# Antibody Fv recognition of the cell division protein FtsK

The target was FtsK from Bacillales: MKQEPAHHSSDELLEEVSYFVVHQGSASTSMIQRRYHIGYNRAARLMDMLEERGIVSEAVGTKPRHVLVSEESLEEIYGA

The starting Fv, with VH and VL each numbered sequentially, was: VH: EVQLVESGGGLVQPGGSLRLSCAASGFTFSDYVMHWVRQAPGKGLEWVSAITGIRKRTYYADSVKGRFTISRDNSKNTLYLQMNSLRAEDTAVYYCARGNYPDDDDDDFESVWGQGTLVTVSS VL: DIQMTQSPSSLSASVGDRVTITCQASQDVDNFLNWYQQKPGKAPKLLIYDASNLQTGVPSRFSGSGSGTDFTFTISSLQPEDIATYYCQQDFDLPFTFGQGTKVEIK

Co-folded model of the target and the binder:
């Protein structure tokens, strides 16, 4: 289990969204917004968190992000 | 108290440059997407630019792309807008706004805008 | 870009009248539509978020409804302090876009 820095930002949807984007094989703010019925600002914040944690690639304009981890990797990150 | 205060507006000639600042207080600045929105005299509201809190990903309206640069200094709780190659149509009151984030039952959700700073681009 | 078309551009009504403003999006924005009130010389003030949710502290005479592309903002009984310009705004996708505004005046 990786040791996290103190005072990480969090969102109760983060784990769910991580699995969603990995399952989809790509990520965009509009995908997250439609799936979870959230506004742009929250979806953009979730995308920032996914990128910071290495789950999705960095932004290239407005193109969908690439997924950088497997579902198995998420189970190691979020598993009990 | 949550507060946003813009500064840096003024009179500038076409082709000139100006840097706007927005000082934030009363909330965790780095948690929020921040926006610039402008309003030309007697006209409606136009979104200009956004920047995300942690990764600082930037987005621009087509009308300003390539001329304006949004940035933030999270250690100083300050948002910036660098405006270059200014045109008469950039004349407006510029507002900074915190991205709306209506999350959780108990959040004290409030739309937070600054008071605005006037930019006039004229010969 | 998502165009927001507001109607009417202006209106005059008497105190106590019901006022209705409509907003149409050029694309489906689900319920991600906000209504702002702006008085001269002031920043916009959020009244309604996510189409129908009343912001804390906003009087109950204000309401919003709709989803998808067609939205309605209503003032059930116009008061003198409601003289302002009202804007709809979608916050589903960038660029965020506003309606052109509706100026509300008292007869």
């Amino acid at each position: 289990m990786k040791q996290e820095p103190a005072h990480h930002s969090s969102d109760e949807l983060l784990e769910e969204v991580s699995y969603f984007v990995v399952h989809q094989g790509s990520a965009s703010t509009s995908m997250i917004q439609r799936r979870y019925h959230i506004g742009y600002n929250r979806a953009a914040r979730l995308m920032d968190m996914l990128e910071e944690r290495g789950i999705v690639s960095e932004a290239v304009g407005t193109k969908p992000r690439h997924v950088l981890v497997s579902e198995e990797s998420l189970e190691e990150i979020y598993g009990a | 108290e949550v507060q946003l205060v813009e500064s840096g507006g003024g009179l500038v000639q076409p082709g000139g440059s100006l840097r706007l600042s927005c000082a934030a207080s009363g909330f965790t600045f780095s948690d929020y997407v921040m926006h610039w929105v402008r309003q030309a005299p007697g006209k409606g509201l136009e979104w200009v630019s956004a920047i995300t809190g942690i990764r600082k990903r930037t987005y621009y309206a087509d009308s300003v792309k390539g001329r304006f640069t949004i940035s933030r200094d999270n250690s100083k709780n300050t948002l910036y807008l660098q405006m270059n190659s200014l045109r008469a149509e950039d004349t407006a009151v510029y507002y900074c706004a915190r991205g709306n984030y209506p999350d959780d039952d108990d959040d004290d959700f409030e739309s937070v805008w600054g008071q605005g700073t006037l930019v006039t681009v004229s010969s | 870009d998502i165009q927001m078309t507001q109607s009417p551009s202006s209106l005059s009504a008497s105190v106590g009248d019901r006022v209705t403003i409509t907003c149409q999006a050029s694309q489906d924005v689900d319920n991600f539509l906000n209504w702002y009130q702006q008085k001269p010389g002031k920043a916009p003030k959020l009244l309604i978020y996510d189409a129908s949710n009343l912001q804390t502290g906003v009087p109950s005479r204000f309401s919003g409804s709709g989803s998808g592309t067609d939205f309605t903002f209503t003032i059930s009984s116009l008061q003198p302090e409601d003289i302002a310009t009202y804007y709809c705004q979608q916050d589903f996708d960038l660029p965020f876009t506003f309606g052109q505004g509706t100026k509300v005046e008292i007869k």

None of these binders was made or assayed, and all structures and binding outcomes are predictions.

Round 1. With VH Asp31→Glu and VH Tyr101→Arg, the predicted complex was much tighter than with the starting design. Glu31 lost the salt bridge to target Arg45, and Arg101 gave up tyrosine's packing on target Arg42 and Arg45. Meanwhile, VH Val33 gained contacts with target Tyr40 and Asn41, and VH Tyr59 with Gly61, suggesting that the benefit lay in resettling the interface. Both substitutions were kept.

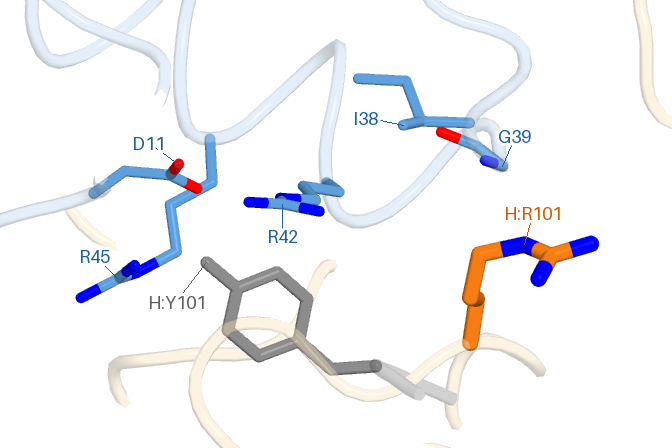
VH Tyr101→Arg, with the old side chain gray, the new one orange, and target residues including Arg42 and Arg45 blue. The close-ups each come from a single predicted structure, whose polar contacts are dashed; only those that persist from model to model count as bonds in the text.

Round 2. VH Val33→Ile, Ile54→Val and Asp104→Leu brought a large predicted loss in binding, and no reliable pose emerged. Val33 had fitted against target Tyr40 and Asn41, and Ile54 against Asp48, while Asp104 had lacked a steady partner. Resizing either packed side chain may have spoiled the fit.

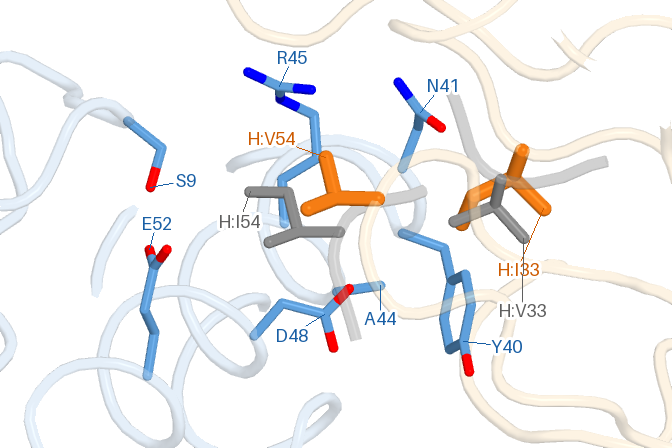
VH Val33→Ile and Ile54→Val near target Tyr40, Asn41 and Asp48.

Round 3. If tested, VH Arg57→Tyr with VL Asp91→Ser and Phe92→Tyr would be expected to fall behind the running best. Tyr57 exchanged salt bridges to target Glu51 and Glu58 for hydrogen bonds to Glu51 and the Ala59 backbone. Ser91 preserved a backbone hydrogen bond to target Gln33, and Tyr92 bonded to Arg34. These contacts did not single out a cause.

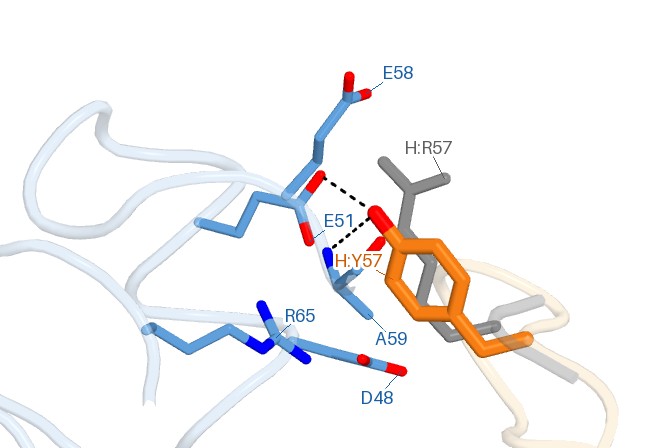
VH Arg57→Tyr beside target Glu51, Glu58 and Ala59.

Round 4. The variant with VH Thr52→Phe and VL Phe32→Glu was computed to bind far more weakly than the running best, and could not be placed with confidence. Thr52 had hydrogen-bonded to target Asp48, which a phenyl ring cannot do. Phe32 had offered target Gln33 and Arg34 a broad packing surface that glutamate lacks. Either change could have been responsible.

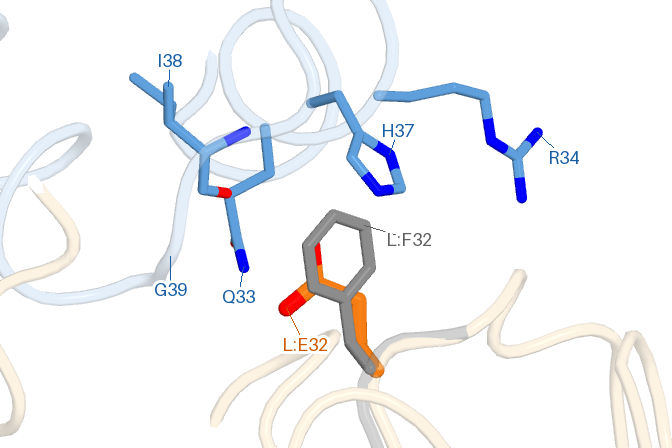
VL Phe32→Glu, overlaid on the earlier design's pose, near target Gln33 and Arg34.

Round 5. The complex bearing VH Arg55→Tyr with VL Phe92→Tyr and Asp93→Asn was predicted to be much looser, and its geometry was uncertain. Arg55 had lain against target Asp48, Glu51 and Glu52, forming a salt bridge with Glu51. Removing a cation from this acidic patch was a plausible cause, though the VL changes may have contributed.

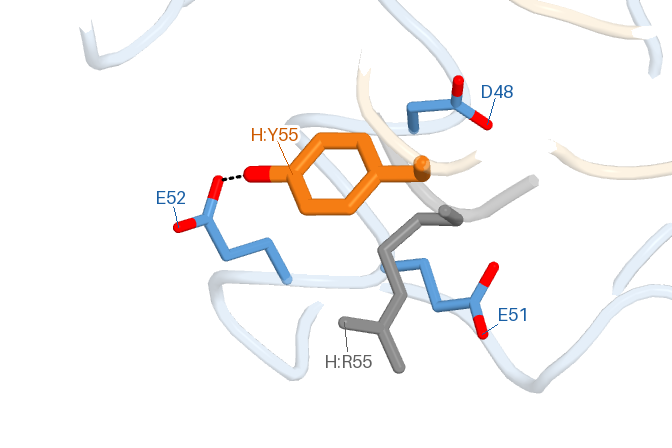
VH Arg55→Tyr beside target Asp48, Glu51 and Glu52.

Round 6. For VH Glu31→Asp and Arg57→His, the predicted consequence was a gain in binding. The shorter Asp31 recovered its salt bridge to target Arg45. His57 gave up both of arginine's salt bridges, but hydrogen-bonded to target Glu51 and packed on Glu51 and Ala59, so a compact polar ring apparently sufficed. This variant became the running best.

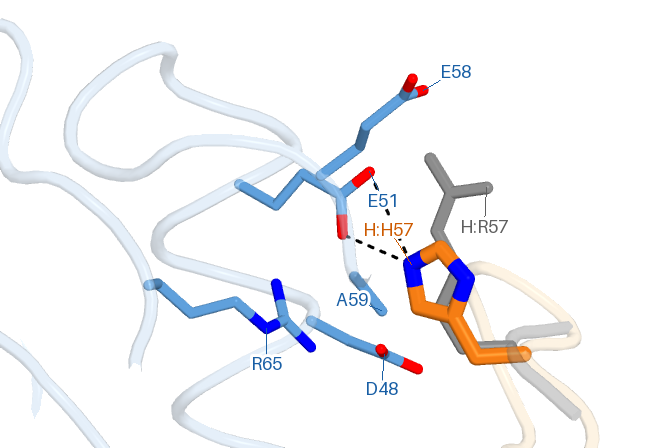
VH Arg57→His near target Glu51, Glu58 and Ala59.

Round 7. VH Tyr32→Glu with Thr52→Val was predicted to finish far behind the running best. Residue 32 only grazed the target in either form. Valine, threonine's shape without the hydroxyl, packed on target Ala44 and Asp48 but lost the hydrogen bond to Asp48. The pose shifted, and VH Val33 lost its hold on target Tyr40, suggesting that the hydroxyl had helped fix the binder's position.

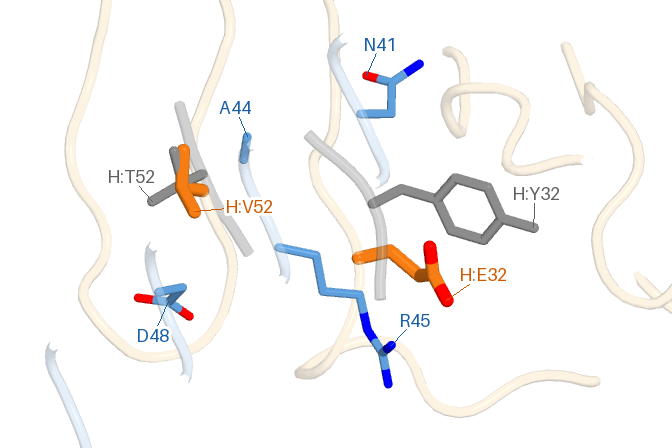
VH Thr52→Val and Tyr32→Glu near target Ala44, Arg45 and Asp48.

Round 8. Set against the running best, VH Gly53→Asp with Ile54→Phe showed greatly inferior modelled binding. Asp53 formed a salt bridge to target Arg45 but sat close to the like charge of Asp48. Phe54 extended its packing to target Met49 and Glu52, yet lost the backbone hydrogen bond to Asp48. Repulsion and a disturbed loop may have outweighed the new contacts.

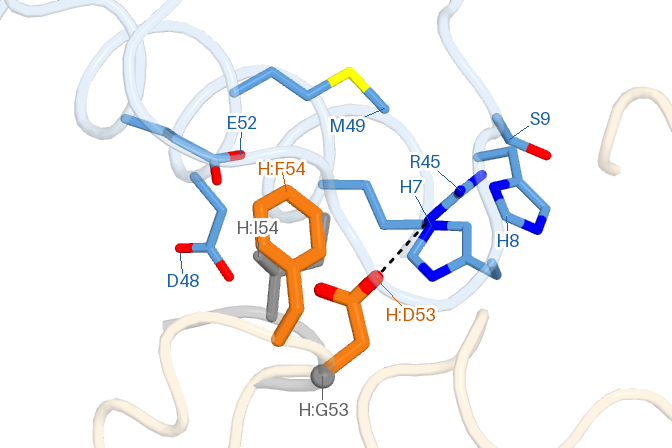
VH Gly53→Asp and Ile54→Phe near target Arg45, Asp48, Met49 and Glu52.

Round 9. With VH Arg55→Lys, VH Arg101→Thr and VL Phe92→Leu, the predicted complex was tighter. Lys55 kept the positive charge and packing at target Asp48 and Glu51, though not the salt bridge. Thr101 packed on target Asn41, which arginine had only brushed, and Leu92 added Gln33 to its contacts with target Ser30 and Arg34. Smaller side chains may have fitted more closely, and all three were carried forward.

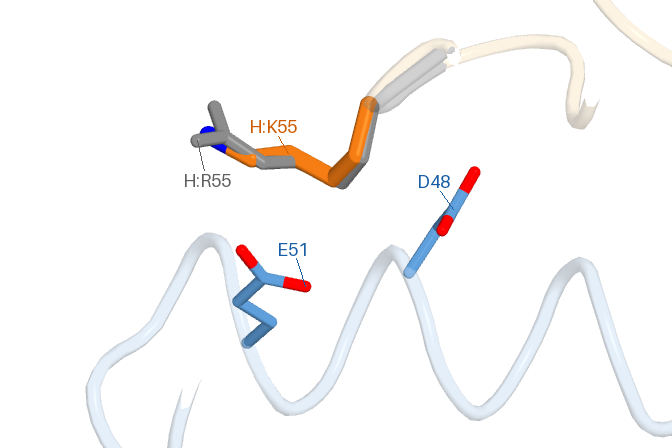
VH Arg55→Lys beside target Asp48 and Glu51.

Round 10. VH Asp31→Glu and Tyr59→Phe made no appreciable difference to predicted binding, and the running best stood. Phe59 packed on target Gly61 and Thr62 as tyrosine had, suggesting that the hydroxyl was dispensable. Glu31 again lost the salt bridge to target Arg45, which therefore seemed inessential.

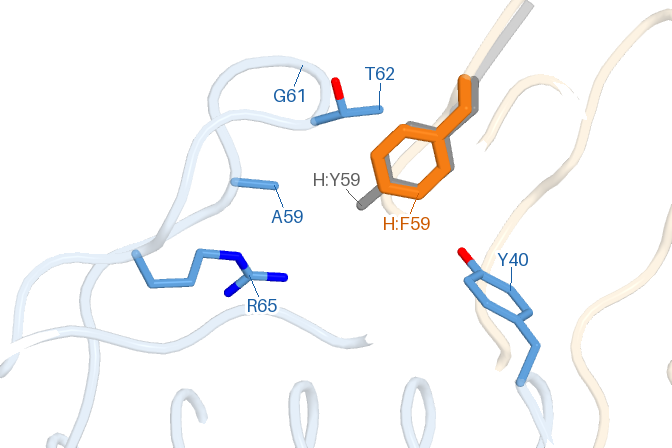
VH Tyr59→Phe near target Gly61 and Thr62.

Round 11. In a test, VH Asp104→Thr with VL Asp91→Asn and Leu92→Met would be expected to trail the running best. Thr104 scarcely reached target Arg42, and Asn91 retained the backbone bond to Gln33. Met92 packed only on target Arg34, losing Ser30 and Gln33, while VL Asp30 stopped packing on Arg34. The sparser VL contact may have mattered.

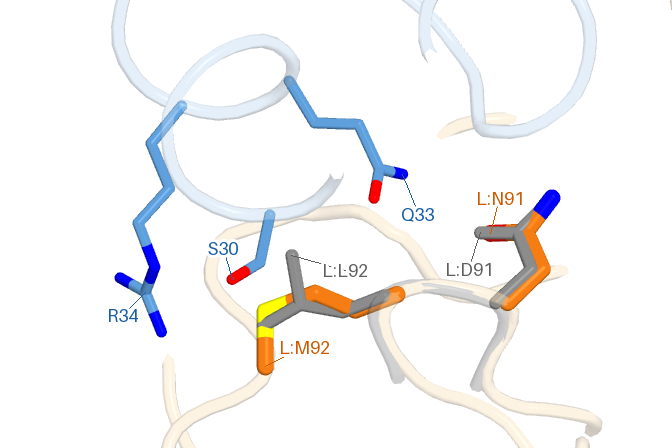
VL Leu92→Met and Asp91→Asn near target Ser30, Gln33 and Arg34.

Round 12. The variant with VH His57→Met and Tyr59→Trp was computed to be far inferior in binding. Met57 packed on target Glu58 and Ala59 but lost the hydrogen bond to Glu51. Trp59 bonded to the target Gly61 backbone and reached Ala59, but left Thr62. The missing polar partner or the bulkier ring could have been the cause.

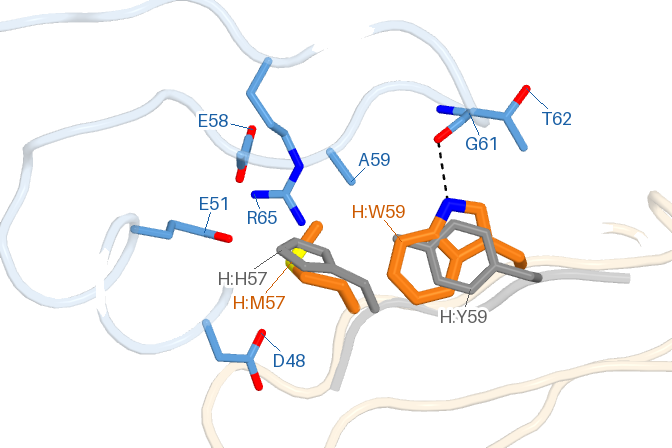
VH His57→Met and Tyr59→Trp near target Glu51, Ala59, Gly61 and Thr62.

Round 13. VH Asp31→Ile and Thr101→Tyr gave a looser predicted complex. Ile31 packed on target His8 in place of pairing with Arg45, while Tyr101 hydrogen-bonded to Arg45 and no longer packed on Asn41. Since round 1 had also favored the design without Tyr101, the ring may have suited this site poorly, although neither round isolated it.

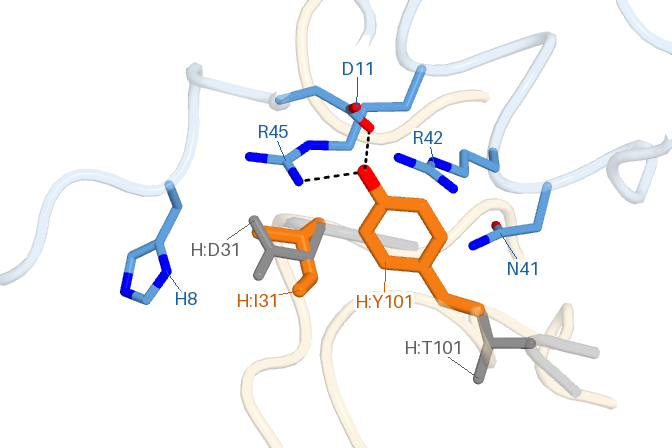
VH Asp31→Ile and Thr101→Tyr near target His8, Asn41 and Arg45.

Round 14. VL Phe32→Asn, Asp91→Ser and Leu92→Met produced a predicted loss in binding. Ser91 kept its backbone bond, and this time Met92 preserved all of leucine's packing partners. Asn32 hydrogen-bonded to target Gln33 but gave up the ring's packing on Gln33 and Arg34, and VL Asp30 lost its salt bridge to Arg34. A weaker hold on that arginine was a possible explanation.

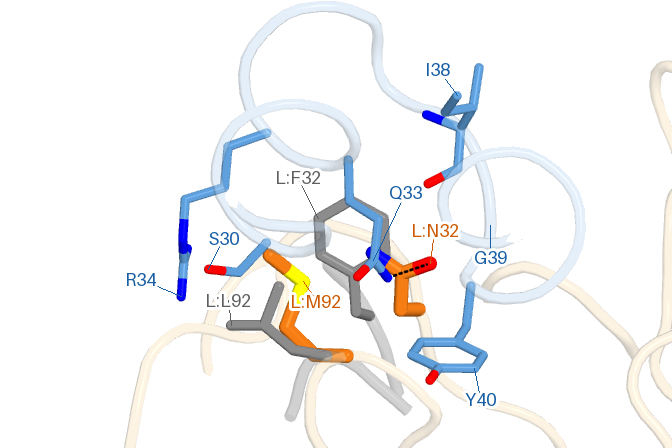
VL Leu92→Met and Phe32→Asn near target Ser30, Gln33 and Arg34.

Round 15. VH Lys55→Arg with VL Phe32→Leu was expected to rank behind the running best. Arg55 restored the salt bridge to target Glu51, but Leu32 packed only on Gln33 and lost Arg34. As in round 14, the phenyl ring may have been needed to cover both residues.

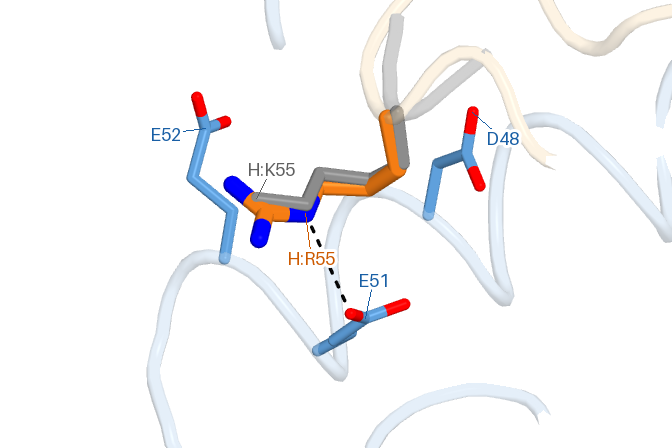
VH Lys55→Arg beside target Asp48, Glu51 and Glu52.

The best design was that of round 9, which differed from the start by VH Arg55→Lys, Arg57→His and Tyr101→Thr and by VL Phe92→Leu. It had a confidently modelled interface and far stronger predicted binding than the starting Fv. Its sequence was: VH: EVQLVESGGGLVQPGGSLRLSCAASGFTFSDYVMHWVRQAPGKGLEWVSAITGIKKHTYYADSVKGRFTISRDNSKNTLYLQMNSLRAEDTAVYYCARGNTPDDDDDDFESVWGQGTLVTVSS VL: DIQMTQSPSSLSASVGDRVTITCQASQDVDNFLNWYQQKPGKAPKLLIYDASNLQTGVPSRFSGSGSGTDFTFTISSLQPEDIATYYCQQDLDLPFTFGQGTKVEIK

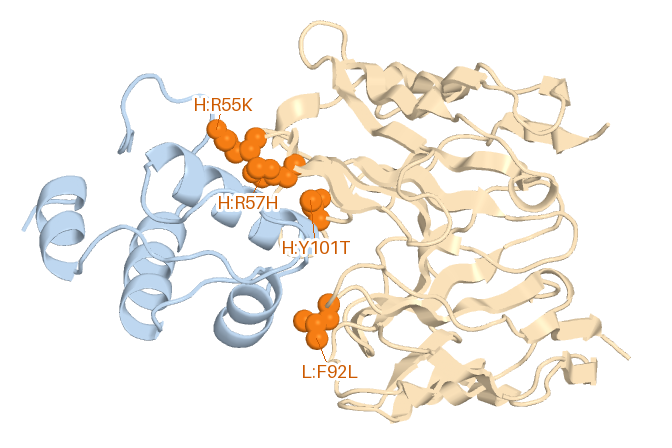
The final complex, with the target pale blue, the binder pale orange, and side chains that differ from the start as orange spheres.

Because substitutions always came in groups, preferences at single positions remain inferences. At target Asp48 and Glu51, the predictions favored a hydroxyl at VH 52, glycine at 53, isoleucine at 54, a cation at 55 and histidine at 57. They accepted tyrosine or phenylalanine at VH 59 against target Gly61 and Thr62, and either acid at VH 31 near Arg45. Target Tyr40 and Asn41 were best met by compact VH Val33 and Thr101, with VL Leu94 and Phe96 also packing on Tyr40. Around target Ser30, Gln33 and Arg34, the favored arrangement was an aromatic ring at VL 32, leucine at VL 92, and VL Asp30 paired with Arg34.

The predictions argued against bulkier or wholly nonpolar replacements at VH 52, an added acid beside target Asp48, and loss of packing on target Arg34. They favored a close, complementary fit over simply adding salt bridges or hydrogen bonds.